# Antibody Fv variants against a Sphingomonas PqqD family protein

The target is a PqqD family protein from Sphingomonas: MSATYRRTAATMSTDVGDDVVALQADRGFAYGMEEVTATVWRLLEEPRGIDDLVARLTSEYEVDDAQCRAEVVALLEQMTSEGLVEEVR

The starting Fv, numbered sequentially along each chain: VH: EVQLVQSGAEVKKPGESLKISCKGSGYNFDDSFIGWVRQMPGKGLEWMGIIILIWDVTRYSPSFQGQVTISADKSISTAYLQWSSLKASDTAMYYCARLNTDGSSGSAFIYWGQGTLVTVSS VL: QSVLTQPPSVSGAPGQRVTISCTGSSSITLLGERRHWYQQLPGTAPKLLIYGNSERPSGVPDRFSGSKSGTSASLAITGLQSEDEADYYCQSRELFKLIFVFGGGTKLTVL

In silico complex, binder last:
């Protein structure tokens, strides 16, 4: 039932201070990530489902579960559309 | 000590080309992120673009995409901003700035060049 | 398109406290969480004043402080001095795109 996501093979990243900068090599686009977005990216060093991401984020940030879940879903959709992450089927 | 030293002021006519430089010292240039910022007379700061030297990738502000070229020569630790055909509206102060890659500072522009004044007038 | 809004000007007397606001668009998915602040003295390059919402680089006096709540950030300057008369810019980044955004700037006048 819960979808699992992972980083795409074409994506590499490096830290810039507390932030992450990623390159999607197929498109040649660079991306910047900070705060929650960077945390999600770092958690996806291993494939993870939405429930797991929400649980880890609500343990770290001041946010209720419903709001966190909505933002995580939106974030994963954005990352997928940019080719940074993919759903594991 | 980290320094960014820019090339001197330029006076140009519309239609002329121009390439200005930003030479870095006191840090590992090859791992750096160098941004360019425009400040039109009496106006605020506008980010133009950034070169990511670890991957040799350049990103432009949508407002400047296709208007300028950002490049670098790692052998002399120098970043460049260039125009193929200047317009009077390109009259401005241009700054280069280095993104901080230290883990404590985040993604802020911590070191700035002194600026290069470009004047384009008929 | 992400926008950072600052008041065009603020003023205060020597020794007073002033604040400068920096308010982002209401869409959290378009604008990053971090706010950085720069001081630009007349005729000089900008200088990093506050990074990561509230951190001070070495050499910046503790009378400069930053905070953020939601999409709104604030720079506070206490014990105003005449040399604080400058333009102040906040800066952030779009969430996913490596696109940097400056506020319109605030001119601080010390009366």

All structures and binding effects described here, however plausible, are computed predictions and have not been measured.

## The light-chain CDR3 loop

Trial 1 combines heavy-chain T101H with light-chain F96T, and predicted affinity decreases. Light-chain Phe96 lies against target Tyr31, Thr37, Leu75, Gln78 and Met79. Threonine keeps the backbone hydrogen bond to target Gly32, but otherwise reaches only Gln78. Heavy-chain His101 also loses the contact that Thr101 makes with target Val16. Either loss of nonpolar packing could be responsible, and the starting design remains the parent sequence.

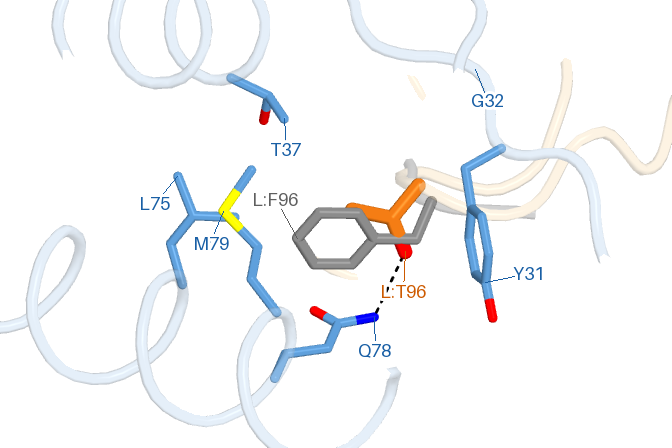
Light-chain F96T near target Tyr31, Leu75, Gln78 and Met79, with the old side chain gray, the new one orange and target residues blue. Each close-up shows one of several predicted models, with close polar atoms joined by dashes; the discussion ignores those that don't recur across predictions.

Trial 2, light-chain E94T/L98A, is predicted to impair binding. Position 94 has no stable contact with the target in either form. Leu98 covers target Ala30, Tyr31 and Gly32, whereas alanine touches only Ala30, although it adds a backbone hydrogen bond there. The smaller packing surface is the likelier cause, but an indirect effect of E94T cannot be excluded. Neither mutation is kept.

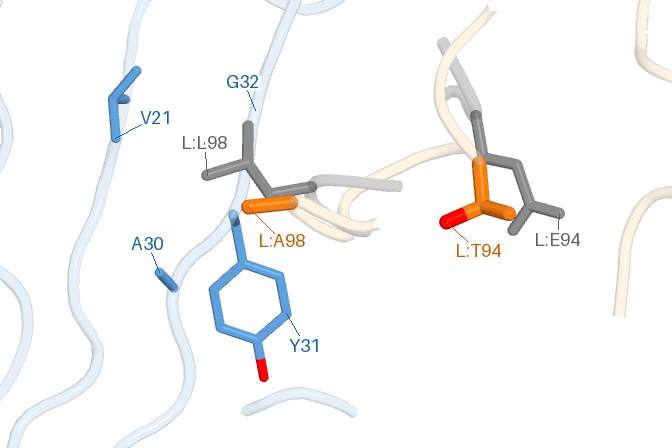
Light-chain E94T/L98A with target Val21, Ala30, Tyr31 and Gly32.

In trial 3, light-chain F96L alone is predicted to improve binding. Leucine gives up target Tyr31 and Thr37 and gains Met33, while keeping Leu75, Gln78, Met79 and the backbone bond to Gly32. Light-chain Ile28 and Leu95 also come into contact with target Glu71 and Leu75, respectively. A branched aliphatic side chain appears to fit among these methionine and leucine side chains better than a flat ring. F96L enters the parent sequence.

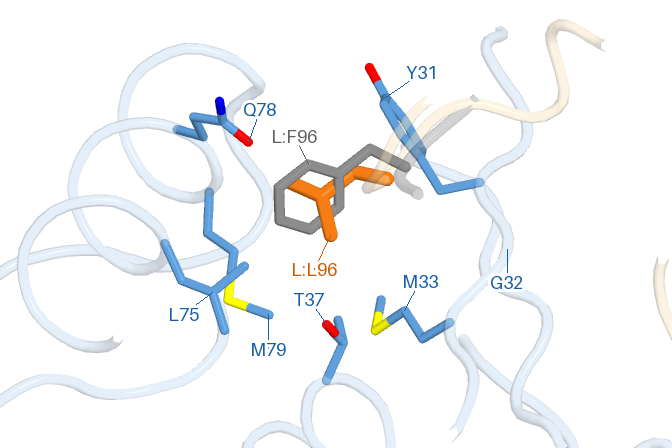
Light-chain F96L among target Met33, Leu75, Gln78 and Met79.

## The target's strands and adjoining helices

Trial 4 pairs heavy-chain W55M with light-chain R93I and is predicted to be harmful. Heavy-chain Trp55 spans target Thr14, Val21, Ala22 and Leu23, of which the narrower methionine retains only Val21 and Leu23. Light-chain Ile93 rests against target Glu34, but cannot reproduce arginine's salt bridge to it or its hydrogen bond to the Gly32 backbone. Both mutations plausibly contribute, and both are dropped.

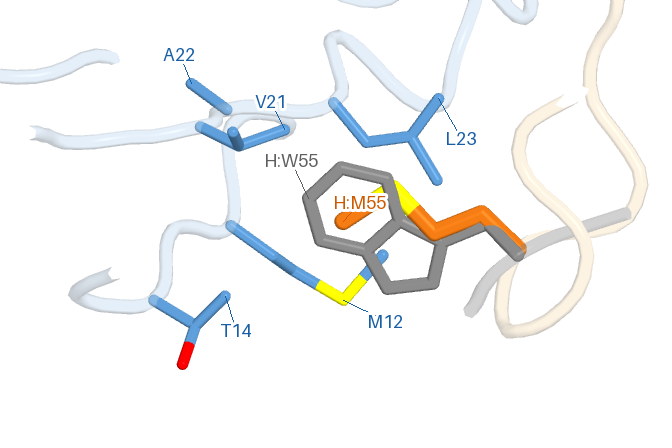
Heavy-chain W55M beside target Thr14, Val21, Ala22 and Leu23.

Light-chain R93H/L95Q, in trial 5, leaves predicted affinity about the same. His93 still touches target Gly32 but lacks arginine's hydrogen bond and salt bridge. Gln95 exchanges packing against target Leu75 for hydrogen bonds to Thr37 and the Glu34 backbone. These gains may offset the losses, though contacts also shift in other loops. The parent sequence is unchanged.

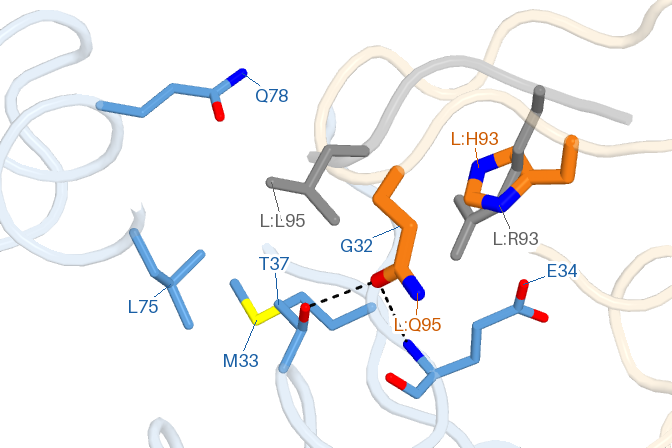
Light-chain R93H/L95Q with target Gly32, Glu34, Thr37 and Leu75.

Trial 6 introduces heavy-chain V57S and light-chain I28N, and predicted affinity increases. Heavy-chain Val57 only grazes target Ala30, while serine hydrogen-bonds to the backbone of Gly28 and Ala30. A small hydroxyl suits the exposed backbone groups of a strand, which makes this the more evident explanation. Light-chain Asn28 contacts target Glu71 as isoleucine does, and its share cannot be separated. Both mutations are carried forward.

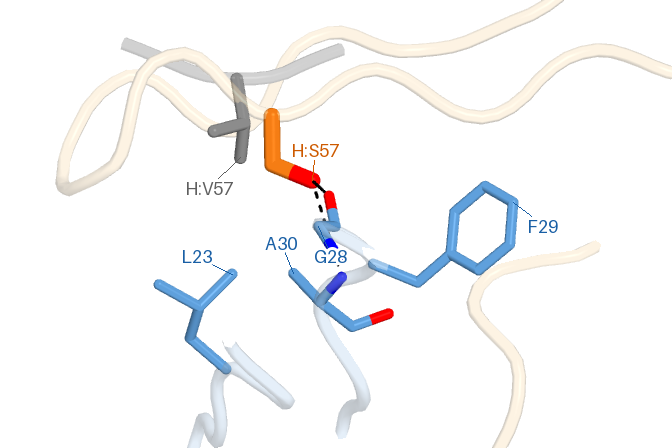
Heavy-chain V57S next to target Gly28, Phe29 and Ala30.

Heavy-chain S104Y with light-chain R93T, trial 7, is predicted to be severely damaging. Light-chain Thr93 loses the hydrogen bond and packing at target Gly32, probably because it is too short to reach. Heavy-chain Tyr104 finds no lasting partner where serine lightly brushes target Asp18. Heavy-chain Ile52 and Ser57 also lose their contacts with target Ala30, so the disturbance seems to spread beyond the mutated sites. The pair is discarded.

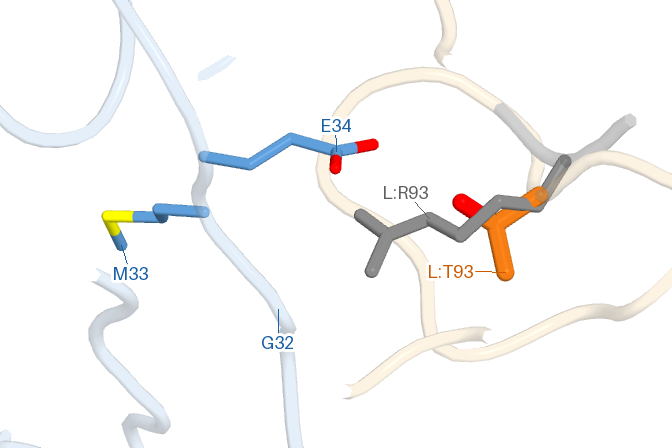
Light-chain R93T with target Gly32, Met33 and Glu34.

With light-chain T29F/L96N in trial 8, predicted affinity decreases sharply. Phe29 loses threonine's hydrogen bonding to target Glu71. Asn96 bonds to target Gln78 but gives up the Gly32 backbone bond and the packing around Met33, Leu75 and Met79. The Fv shifts on the target, and heavy-chain Ser57 loses its hydrogen bonds to the strand. A ring at a polar site and an amide at a nonpolar one may both be mismatched, and neither is kept.

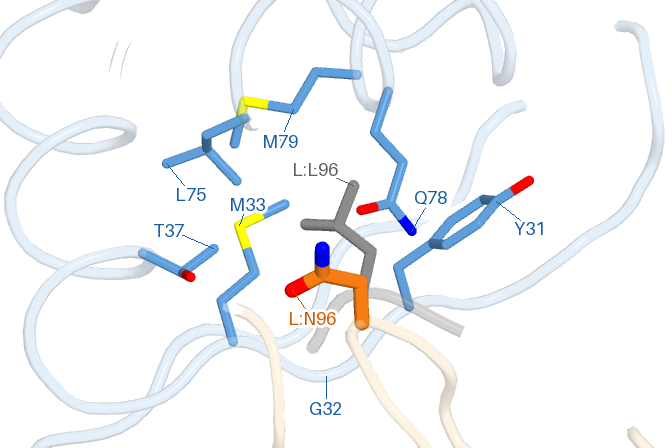
Light-chain L96N with target Gly32, Met33, Leu75, Gln78 and Met79.

Trial 9, heavy-chain I52V with light-chain R93K, is predicted to be advantageous. Heavy-chain Val52 preserves the contact with target Ala30, and light-chain Lys93 preserves the positive charge and the hydrogen bond to the target's Gly32 backbone. Some packing at Gly32 disappears, as does a bond from heavy-chain Arg59 to target Ala30, so the contacts do not explain the gain. Both mutations join the parent sequence.

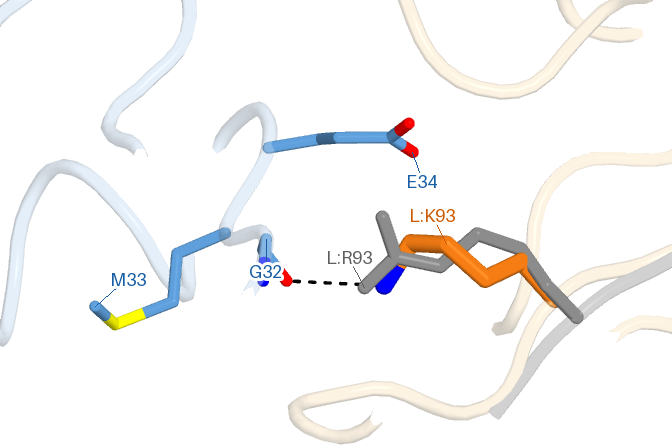
Light-chain R93K beside target Gly32, Met33 and Glu34.

## The target's acidic loops and the patch around Val63

In trial 10, light-chain R34K is predicted to be tolerated, with no clear change. Arg34 forms salt bridges with target Glu34 and Glu35, while lysine makes only glancing contact with them. This suggests that the bridges add little, or that a nearby positive charge is enough. The parent sequence retains arginine.

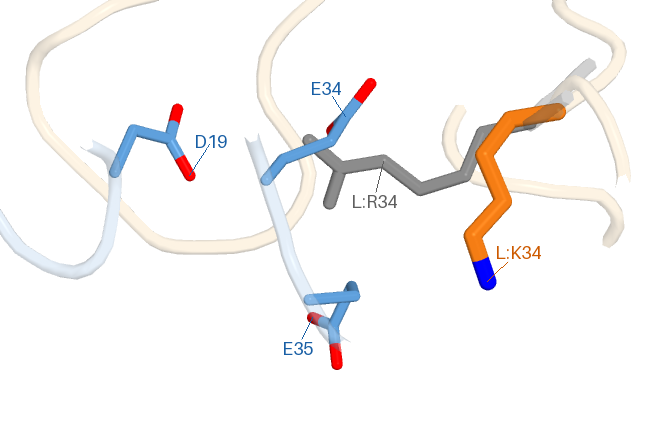
Light-chain R34K near target Asp19, Glu34 and Glu35.

Trial 11 makes the single mutation heavy-chain S107R, and predicted affinity holds steady. Serine's hydrogen bond to target Glu34 gives way to salt bridges with Asp19 and Glu34, while the backbone of heavy-chain Gly106 loses its bond to target Asp19. That loss, together with the cost of removing water from charged groups, may cancel the benefit. The mutation is not adopted.

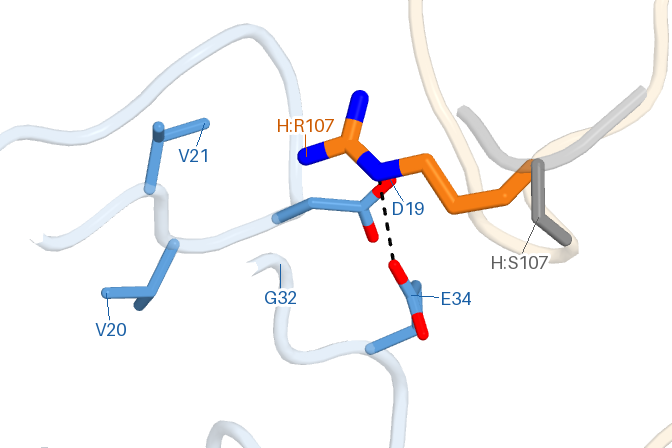
Heavy-chain S107R with target Asp19, Val21 and Glu34.

Heavy-chain G103Q and light-chain L30V, together in trial 12, are predicted to be harmless but bring no gain. Heavy-chain Gln103 loses glycine's backbone hydrogen bond to target Asp18. Light-chain Val30 leaves target Val36 and Tyr61 and lies against Gln67 and Glu71, keeping Val63, Cys68 and its backbone bond to Glu71. The patch seems able to accommodate a shorter aliphatic side chain. The parent sequence stands.

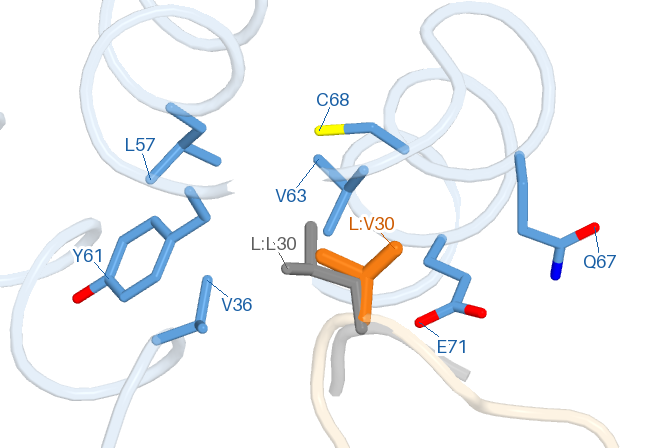
Light-chain L30V among target Val36, Tyr61, Val63, Cys68 and Glu71.

Trial 13 combines heavy-chain T58I with light-chain L30I and is predicted to be neutral. Heavy-chain position 58 hardly reaches target Phe29 with either side chain. Light-chain Ile30 keeps most of leucine's contacts, trading target Tyr61 for packing against Gln67 and Glu71. As with valine, the exact branching appears to matter little. Neither mutation is retained.

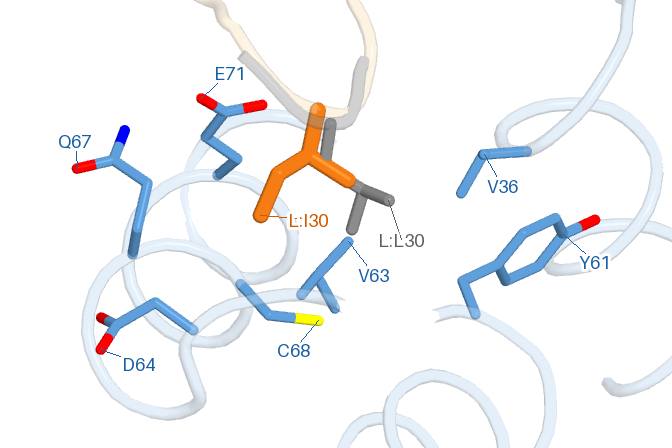
Light-chain L30I with target Val36, Tyr61, Val63, Gln67 and Glu71.

Trial 14 pairs heavy-chain S107R with light-chain T29Q, and predicted affinity is essentially unchanged. Heavy-chain Arg107 again bridges target Asp19 and Glu34 at the expense of the bond from neighbouring Gly106. Light-chain Gln29 loses the side-chain hydrogen bond to target Glu71, but keeps the backbone one and touches target Val63. The threonine hydroxyl therefore looks dispensable in this combination. The parent sequence stays as it is.

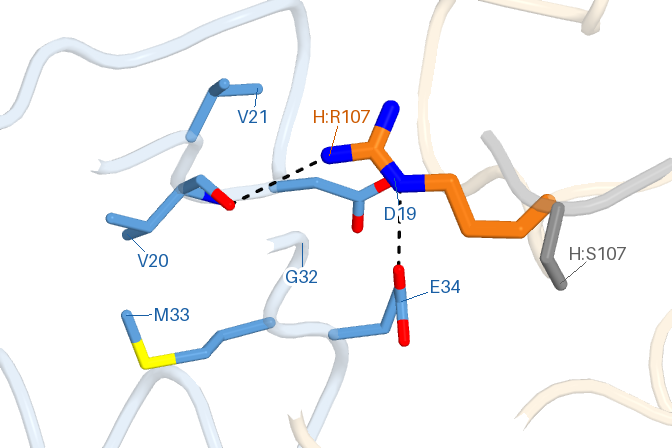
Heavy-chain S107R near target Asp19, Gly32, Met33 and Glu34.

In trial 15, heavy-chain F33Y/S104H is predicted to be tolerated, without benefit. Tyr33 meets target Val21 as phenylalanine does, and His104 only skims target Asp18, where serine makes firmer contact. Elsewhere, heavy-chain Trp55 and Gly106 lose contact with target Thr14 and Asp19, respectively, and light-chain Glu33 approaches the like-charged target Glu34. The contacts do not show why these changes cost so little. The pair is not carried forward.

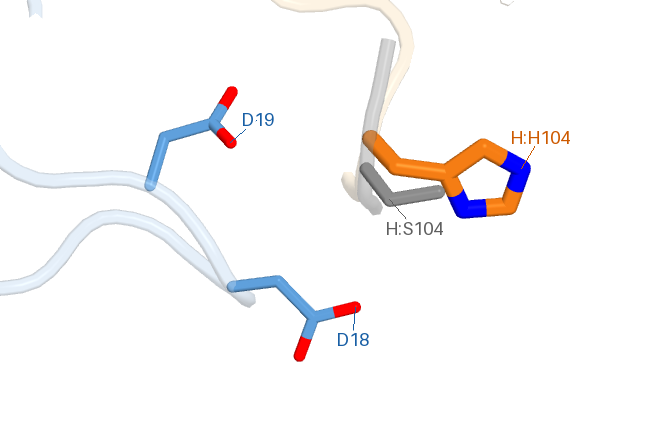
Heavy-chain S104H beside target Asp18 and Asp19.

## The interface as a whole

The best design is the parent sequence from trial 9, carrying heavy-chain I52V/V57S and light-chain I28N/R93K/F96L. It is predicted to bind far better than the start, and its interface is modelled with confidence.

Its sequence: VH: EVQLVQSGAEVKKPGESLKISCKGSGYNFDDSFIGWVRQMPGKGLEWMGIIVLIWDSTRYSPSFQGQVTISADKSISTAYLQWSSLKASDTAMYYCARLNTDGSSGSAFIYWGQGTLVTVSS VL: QSVLTQPPSVSGAPGQRVTISCTGSSSNTLLGERRHWYQQLPGTAPKLLIYGNSERPSGVPDRFSGSKSGTSASLAITGLQSEDEADYYCQSKELLKLIFVFGGGTKLTVL

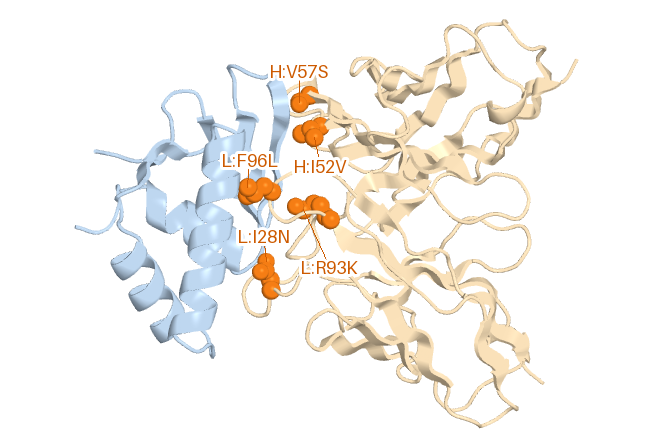
The whole final complex, with the target pale blue, the binder pale orange and side chains that differ from the start as orange spheres.

The predictions favor an aliphatic side chain at light-chain 96, facing target Met33, Leu75 and Met79, with its backbone bonded to Gly32. Leucine over phenylalanine is the only gain isolated to one mutation. They also favor keeping light-chain Leu98 against target Ala30 and Tyr31, and the broad ring of heavy-chain Trp55 across target Val21 to Leu23, although this evidence comes from paired mutations.

Along the target strand from Gly28 to Gly32, the favored designs offer hydrogen bonds to the backbone, through a small serine at heavy-chain 57 and a long, positive lysine at light-chain 93. Histidine at 93 is tolerated alongside light-chain L95Q. Light-chain residues 29 to 31 hold target Glu71 through their backbone, and position 30 accepts leucine, isoleucine or valine against target Val63 and Cys68.

The combinations predicted to impair binding argue against short polar residues at light-chain 96, isoleucine or threonine at light-chain 93, phenylalanine at light-chain 29, and smaller side chains at light-chain 98 or heavy-chain 55. Extra salt bridges to target Asp19 and Glu34 bring no predicted advantage.